# A nanobody against copper resistance protein C

The surface this nanobody covers on copper resistance protein C, from Pseudomonadota, combines loops and strands. One loop presents E58, A60 and the aromatic F61. Nearby, strands carrying H106, L108, K114 and H116 flank a turn containing V110, D111 and G112.

Target sequence: MKKTAISRGVLALIATGTMVFSQLALAHAHLASSVPAANAAVTPAPQHITLSFTEDVEAAFSGVDVMNAQHKAVGEKARLDGKQHDRLRVDFAQPLTQGAYQVNWHVLSVDGHKTHGSYTFTVK

Starting nanobody: QVKLEESGGGLVQAGRSLRLSCAASEHFSSLEAMGWFRQAPGKERESVAVIILSDGSTSYADSVKGRFTISRDNAKKTLYLQMNSLKPEDTAVYYCAAVSKRNRALLSWGQGTQVTVSS

Folding the sequences together gives this model.
């Protein structure tokens, strides 16, 4: 009885907390995933990256800046990845060299709220 | 930073039309995009219509396609939203937004104009 009662109490609190966080997350766009993934080391060098958000974004009011290890901006203006309004794509006009890349993003969600963040990936 | 001022809101009967205006303090050549957003009572703000100022391309929320038209007058530095066949669910505060061409993180909002559609 003692272990079972504690486990039920913990599970109930976790479930309640999860519901609260889920409601807050649905209010604003946050980065859900990317290709390459955050902190990934990839080969070969990608010709583009994609960023997927937790809700639709307004690409015209949003941006993605990719910086190489020398803090030089690379990549073209971000745009919607096809017809998916929750996904942004950055194409690279020239092949990426080996090294670390910082991706800085800022988006305006269709709910009218701005969010921002950053992550890195590495080209081996 | 661009200043935006909306006007043209009011009370209107369902099925009628209304045109909103948004006056900008800067020429549109300094802006990348403009748009209209709305917030109905008890709901989150939502995108209504967006125009990319460099090429004139537009996009609309599904709920307003075929009824609403975004347009602009460069000489007057004014953005418009023509709202036809209005429905009670179009009742909201309507906001104008603009983003700078030089820095797309610079987002400006107007104060909003109330639109109320009676049945």
């Amino acid at each position: 009885m003692k272990k079972t009662a504690i486990s039920r109490g913990v599970l109930a609190l976790i479930a309640t907390g999860t519901m609260v966080f889920s409601q807050l997350a649905l209010a604003h766009a946050h980065l859900a995933s990317s290709v390459p993934a955050a902190n990934a080391a990839v080969t070969p060098a990608p010709q583009h990256i994609t960023l997927s958000f937790t809700e639709d974004v307004e690409a015209a009011f949003s941006g993605v800046d990719v910086m190489n290890a020398q803090h030089k901006a690379v990549g073209e203006k971000a745009r919607l990845d096809g017809k998916q309004h929750d996904r942004l794509r950055v194409d690279f006009a020239q092949p990426l060299t080996q090294g670390a890349y910082q991706v800085n993003w800022h988006v305006l969600s269709v709910d009218g709220h701005k969010t921002h963040g950053s992550y890195t990936f590495t080209v081996k | 930073q661009v200043k935006l001022e909306e006007s043209g809101g009011g009370l209107v009967q369902a099925g009628r039309s209304l045109r909103l205006s948004c006056a900008a303090s800067e020429h549109f050549s300094s802006l990348e995009a403009m748009g209209w957003f709305r917030q109905a009572p008890g709901k989150e703000r939502e995108s209504v219509a967006v125009i990319i100022l460099s090429d004139g391309s537009t996009s609309y929320a599904d709920s307003v396609k075929g009824r609403f038209t975004i347009s602009r007058d460069n000489a007057k530095k004014t953005l418009y939203l023509q709202m036809n066949s209005l429905k009670p669910e179009d009742t909201a505060v309507y906001y104008c937004a603009a983003v700078s061409k030089r820095n797309r993180a610079l987002l400006s909002w107007g104060q909003g104009t109330q639109v109320t559609v009676s049945s």

Residues are numbered sequentially along each chain, without an antibody numbering scheme. All structures and changes in binding described here are computed, and none has been checked by experiment. Each variant is compared with the parent sequence, the best design up to that point.

## CDR3 and the surroundings of target F61

The first variant, V99M/L107D, is predicted to be beneficial. Both positions lie in the binder's CDR3. Methionine at 99 keeps valine's contact with target F61. At 107, leucine lay against target F61, L108 and K114, whereas aspartate gives up L108 and forms a salt bridge with K114. Binder F37 and V50 make new contacts with the F61 loop, while R45 and S47 lose hydrogen bonds to the target's turn. Charge pairing is a plausible source of the gain, but the two mutations are not tested separately. Both enter the parent sequence.

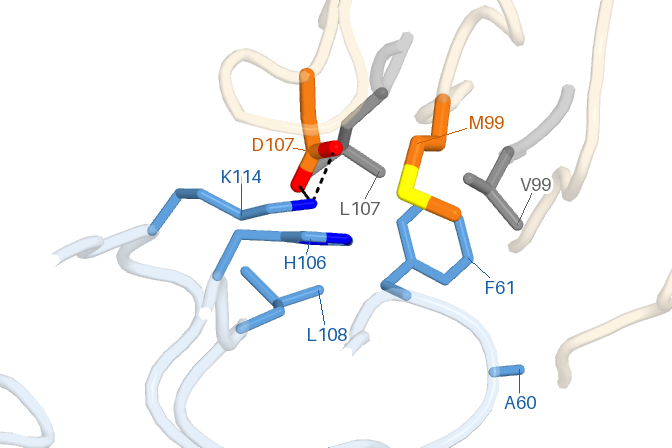
V99M and L107D near target F61, L108 and K114, with old side chains in gray, new ones in orange and target residues in blue. In every panel, a dashed line is a polar contact in that particular model; only those that persist from model to model count as bonds in the text.

A97D/M99W is strongly disfavored by the calculation, which finds no reliable arrangement for the complex. In the parent, binder A97 and M99 both touch target F61. Burying a carboxylate beside that ring could be costly, as could fitting in a bulky tryptophan.

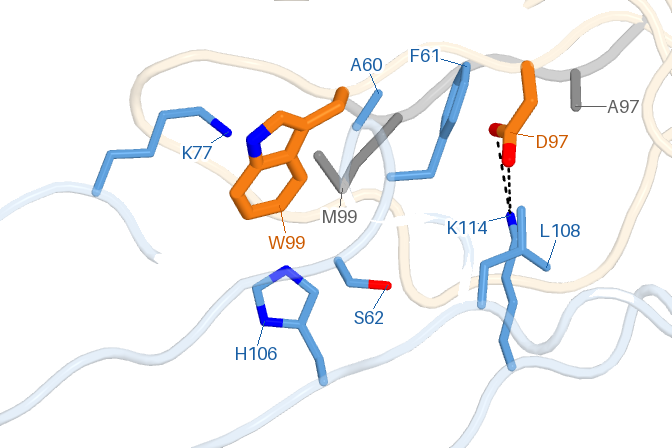
A97D and M99W with target A60, F61, S62 and H106.

V50L, in CDR2, is predicted to be highly deleterious. The binder's valine fits against target E58, A60 and F61, but with leucine the binding mode becomes uncertain. Since both residues are hydrophobic, the likely problem is shape: leucine reaches farther and branches at a different carbon.

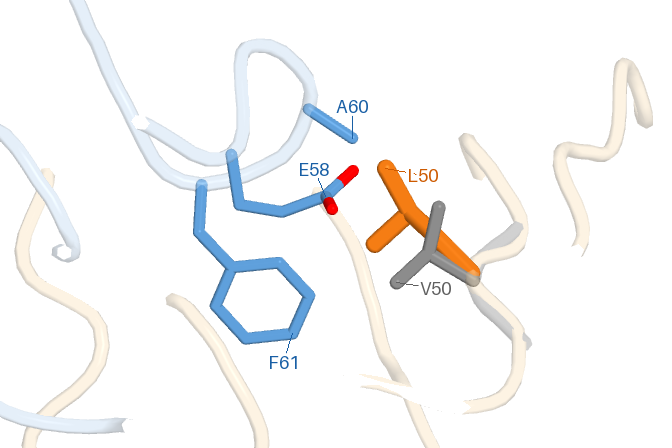
V50L laid onto the parent's pose, beside target E58, A60 and F61.

The calculation strongly disfavors G35S/D107N and cannot place this variant with confidence. Binder G35, in CDR1, only grazes target F61, and serine may intrude on space the ring needs. Asparagine at 107 also removes the charge that pairs with target K114. Either mutation could be responsible.

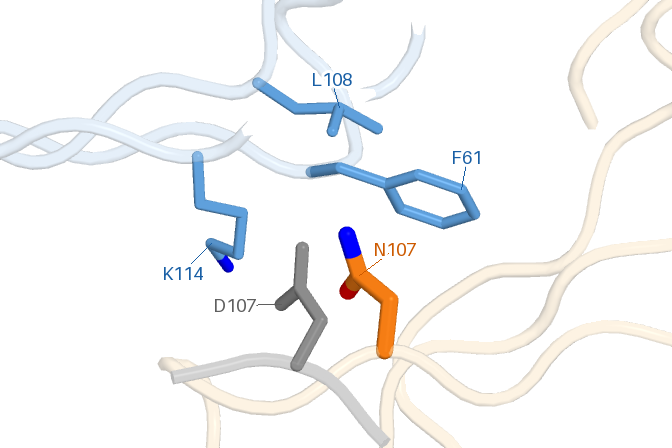
D107N with target F61, L108 and K114.

## The histidine patch and the center of the interface

A105L is favored by the calculation. The alanine in CDR3 only brushes target H106, K114 and H116, while leucine rests against both histidines. Histidine rings offer flat faces to nonpolar side chains, so leucine probably covers surface that alanine is too short to reach. The gain comes despite the loss of a salt bridge between binder R104 and target D65, and L105 is carried forward.

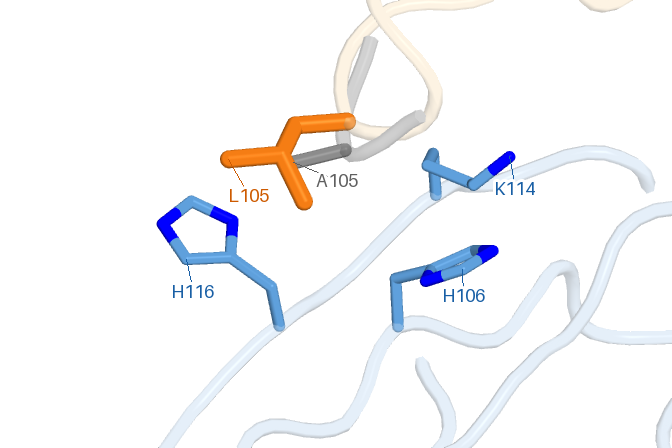
A105L beside target H106, K114 and H116.

I52G/A97V is also predicted to be beneficial. Glycine at binder position 52 gives up most of isoleucine's contact with target A60, and valine at 97 keeps the contact with F61 using a larger nonpolar group. Elsewhere, framework F37 gains contacts with target V110 and D111, and S47 with E58, while V50 loses A60. The nanobody may be settling into a slightly different seat, through better filling at 97, relief of crowding at 52, or both. The pair joins the parent sequence.

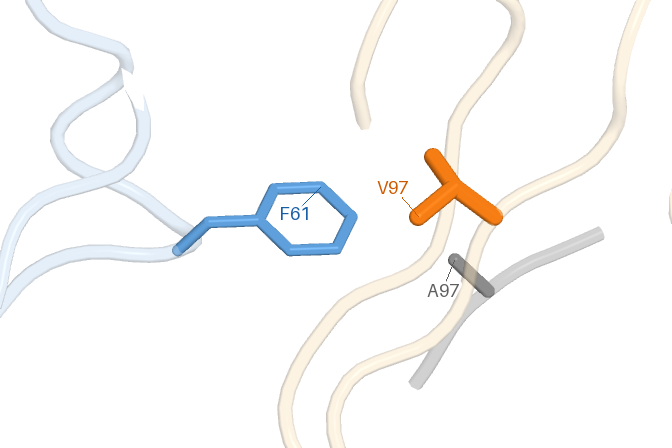
A97V next to target F61.

R104P/D107L is predicted to be neutral, and the parent is kept. Proline loses the binder arginine's contact with target H106 but preserves the backbone hydrogen bond to K114, and binder M99 now reaches H106. Leucine at 107 trades the K114 salt bridge for nonpolar contact with target F61, L108 and K114. The salt bridge thus appears replaceable, at least alongside P104.

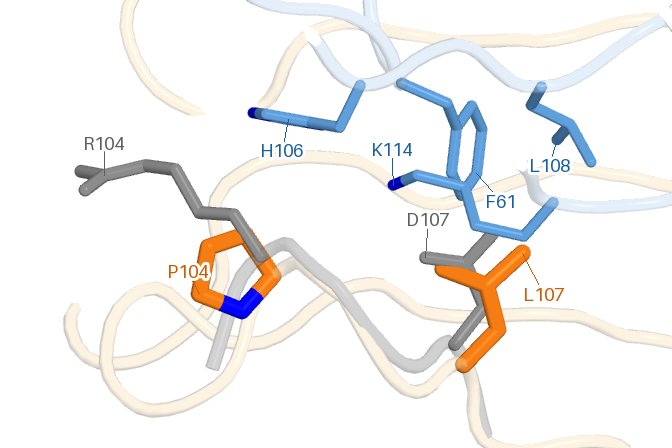
R104P and D107L with target F61, H106, L108 and K114.

## CDR1 and CDR2 along the E58–F61 loop

For G52F, the predicted effect is severely deleterious. Binder G52 lies just within reach of target A60, and the phenylalanine variant yields no dependable complex. Although the starting design accommodated isoleucine here, a rigid aromatic ring probably needs more room than the loop leaves.

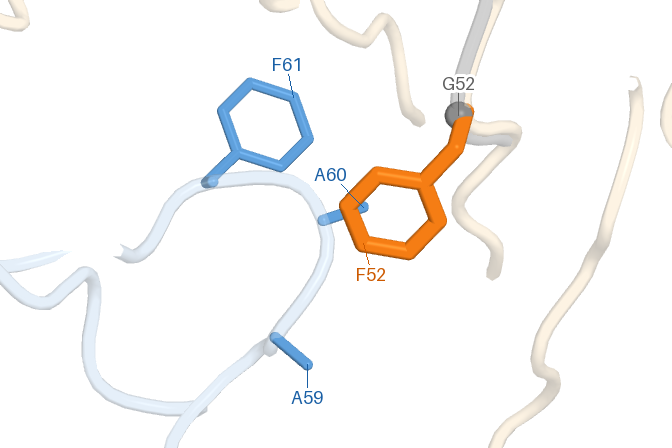
G52F laid onto the parent's pose, near target A59, A60 and F61.

A33V/S54V is strongly disfavored. Valine at binder position 33 touches target A60 and F61, as alanine does, while valine at 54 loses serine's marginal contact with K77. Framework F37, R45 and S47 each lose a contact with the V110–G112 turn. Extra bulk at 33 might lever the binder away from the turn, although a contribution from S54V cannot be excluded.

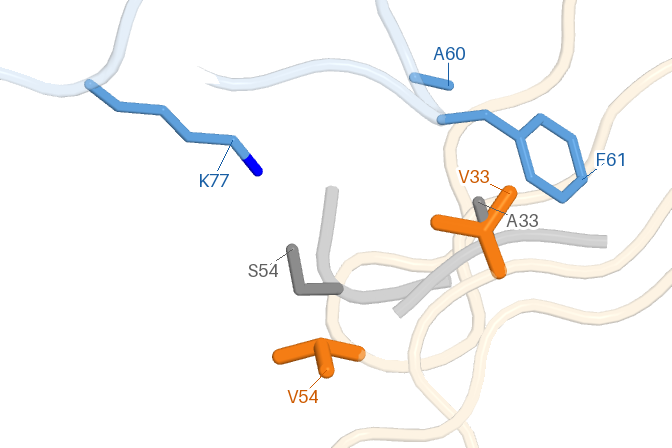
A33V and S54V with target A60, F61 and K77.

V50M/D107W is likewise predicted to be very deleterious, leaving the binder's position unresolved. Methionine lengthens the side chain that fits against target E58 and F61, recalling V50L. Tryptophan replaces the charged partner of target K114 with a large ring system, so crowding is plausible at both sites.

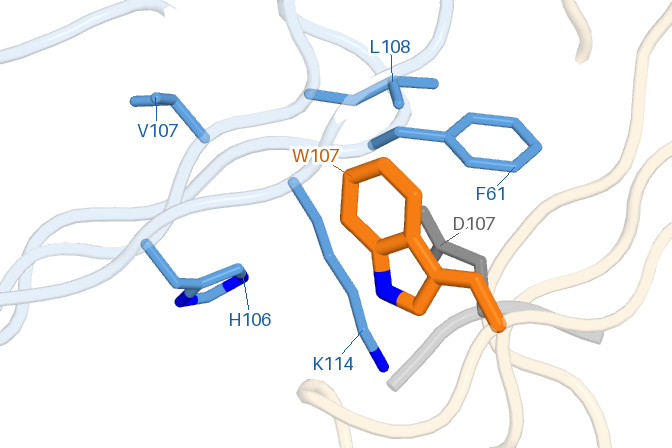
D107W among target F61, H106, L108 and K114.

G35N/L105A is heavily disfavored by the calculation, and no convincing complex emerges. Returning to alanine removes the leucine that covers target H106 and H116, undoing an earlier gain. Asparagine also adds a polar side chain where binder G35 closely approaches target F61.

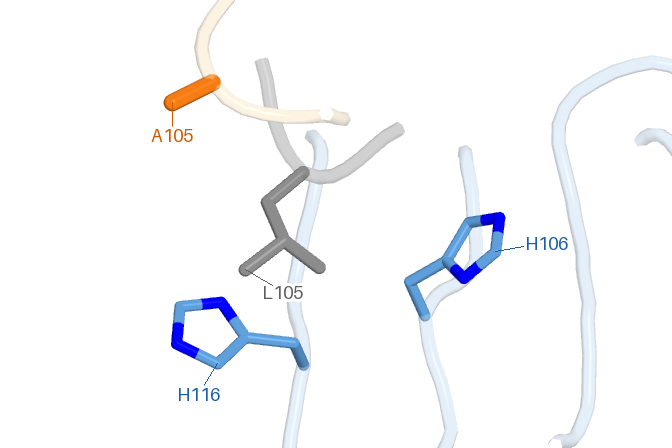
L105A laid onto the parent's pose, beside target H106 and H116.

The CDR2 variant V50N/S59I is predicted to be deleterious. Binder N50 still touches target F61 and hydrogen-bonds to E58, but binder S47 loses its nonpolar contact with that glutamate. Isoleucine at 59 makes no consistent contact, where serine skimmed target E58 and H85. A new hydrogen bond need not be a net gain, since both partners must first shed water, and here it may not repay the loss of valine's fit.

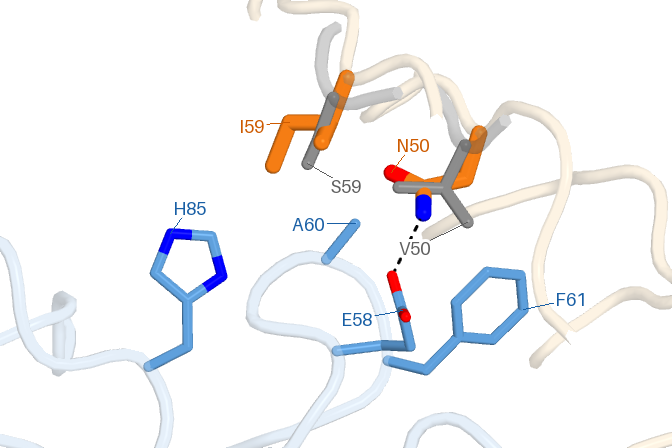
V50N and S59I with target E58, A60, F61 and H85.

## CDR3 between F61 and the strands

R104K is predicted to be neutral and is not adopted. Lysine preserves the binder's positive charge, its contact with target H106 and its backbone hydrogen bond to K114. Together with the proline variant, this suggests that the main chain matters more here than the side chain.

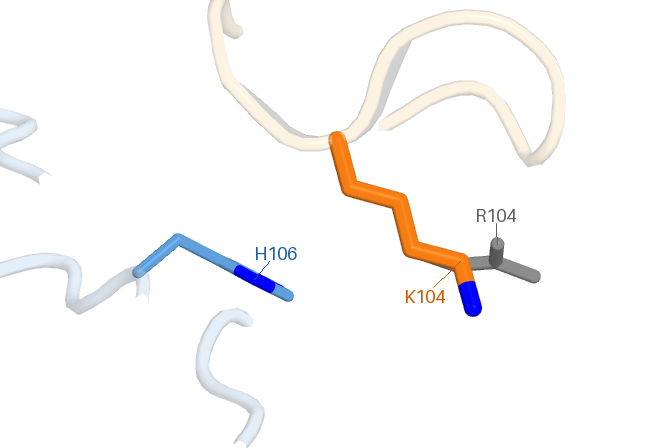
R104K beside target H106.

The calculation disfavors V97A/M99E. Both binder residues still touch target F61, and the glutamate adds a hydrogen bond to H106 and a salt bridge to K114. Binder F37, however, loses the contacts with target V110 and D111 that appeared with I52G/A97V. The added polar bonds apparently cannot offset a smaller residue at 97, a charge beside the aromatic ring, or the two combined.

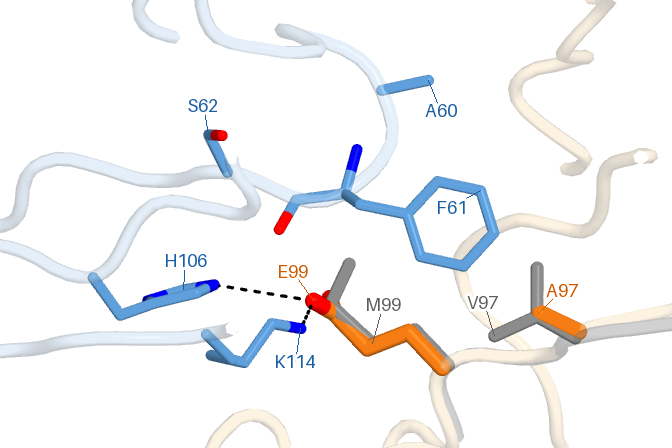
V97A and M99E with target F61, H106 and K114.

G52P/L105R is predicted to be deleterious. Proline makes fuller contact with target A60 than glycine does, but it also constrains the CDR2 backbone. Arginine at 105 keeps target H116, loses H106 and brings a positive charge near K114. Binder F37 and R45 also lose interactions with target D111. Poorer coverage of the histidines is one possible cause, though the proline may share the cost.

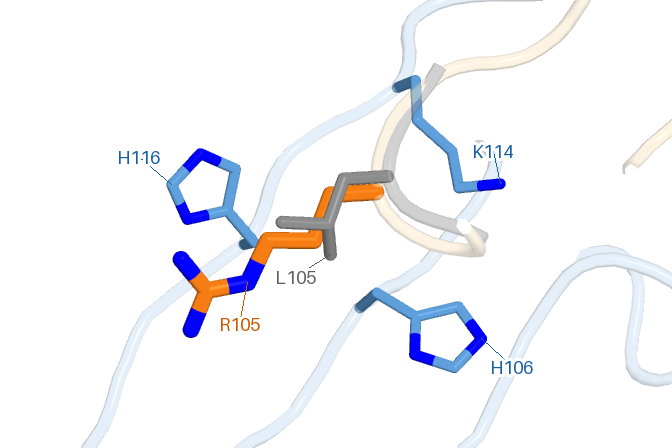
L105R near target H106, K114 and H116.

V97T/L105A is strongly disfavored. Threonine retains the contact with target F61 but substitutes a hydroxyl for one of valine's methyl groups. Alanine at 105 lets go of both target histidines and only grazes K114, and binder R45 loses its nonpolar contact with target G112. The result agrees with the advantage of leucine seen in A105L, so the effect of threonine alone remains unknown.

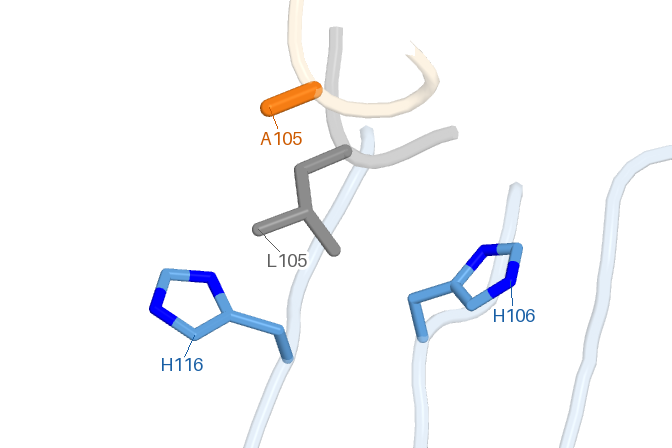
L105A with target H106 and H116.

## The residues that border F61

A33S/M99L is predicted to be markedly deleterious. Binder S33 keeps its contacts with target A60 and F61 and adds a hydrogen bond to the A60 backbone. L99 still touches F61, and binder R104 gains a backbone hydrogen bond to target H106. The contacts do not explain so large a setback.

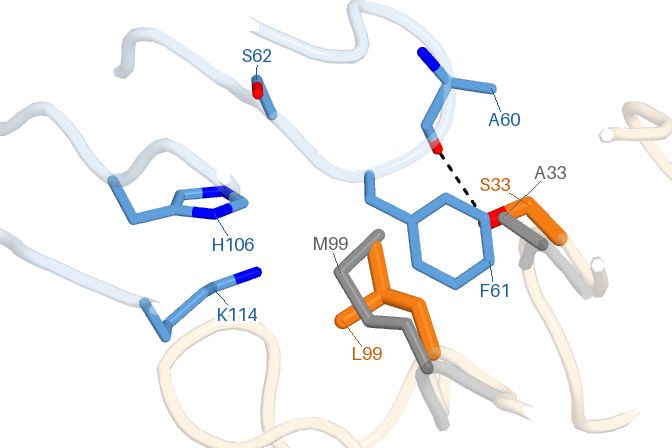
A33S and M99L with target A60, F61, S62 and H106.

G35E/V50S is strongly disfavored by the calculation, which settles on no trustworthy binding mode. Glutamate puts bulk and charge where binder G35 approaches target F61, while serine strips away valine's nonpolar contact with E58 and F61. Both changes would make the ring's surroundings more polar, which probably suits it poorly.

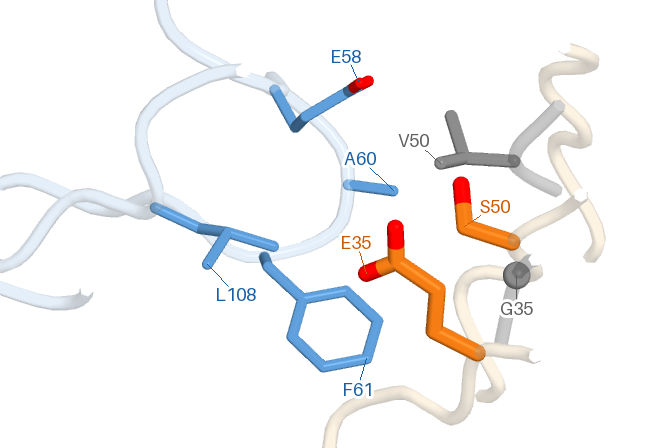
G35E and V50S with target E58, A60, F61 and L108.

## What the target asks of a binder

The best design overall carries I52G/A97V/V99M/A105L/L107D. It is predicted to bind far better than the starting nanobody, and its interface is modelled with confidence.

Final sequence: QVKLEESGGGLVQAGRSLRLSCAASEHFSSLEAMGWFRQAPGKERESVAVIGLSDGSTSYADSVKGRFTISRDNAKKTLYLQMNSLKPEDTAVYYCVAMSKRNRLLDSWGQGTQVTVSS

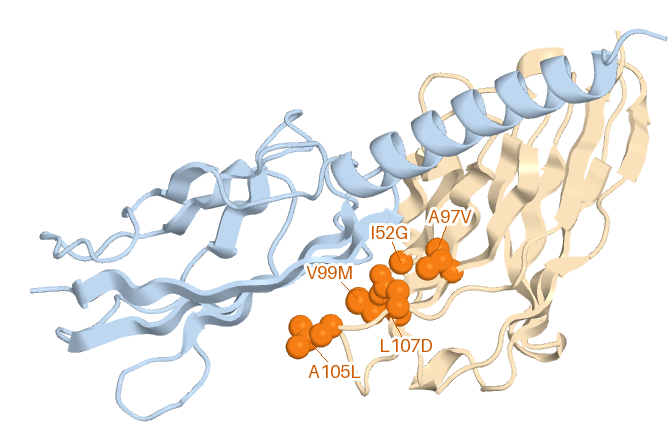
The final complex, with the target in pale blue, the binder in pale orange and the side chains that differ from the start as orange spheres.

The predictions favor a close-fitting, nonpolar enclosure for target F61, formed by binder A33, V50, V97 and M99, with glycine at 35 apparently leaving room for the ring. They favor leucine at 105 to cover target H106 and H116, the only gain traced to a single mutation. Target K114 pairs with binder D107, although leucine serves about equally well when accompanied by proline at 104. Position 104 tolerates arginine or lysine and keeps its backbone hydrogen bond to K114 even as proline. Framework F37, R45, S47 and W109, never mutated here, hold the target's V110–G112 turn.

The calculations argue against leucine at 50, an aromatic ring at 52 and a return to alanine at 105. Variants that place a side chain at 35, or polar or charged groups around target F61, are also disfavored, though that evidence comes entirely from paired mutations. On this surface, the predictions reward side chains of the right size and shape more consistently than additional hydrogen bonds.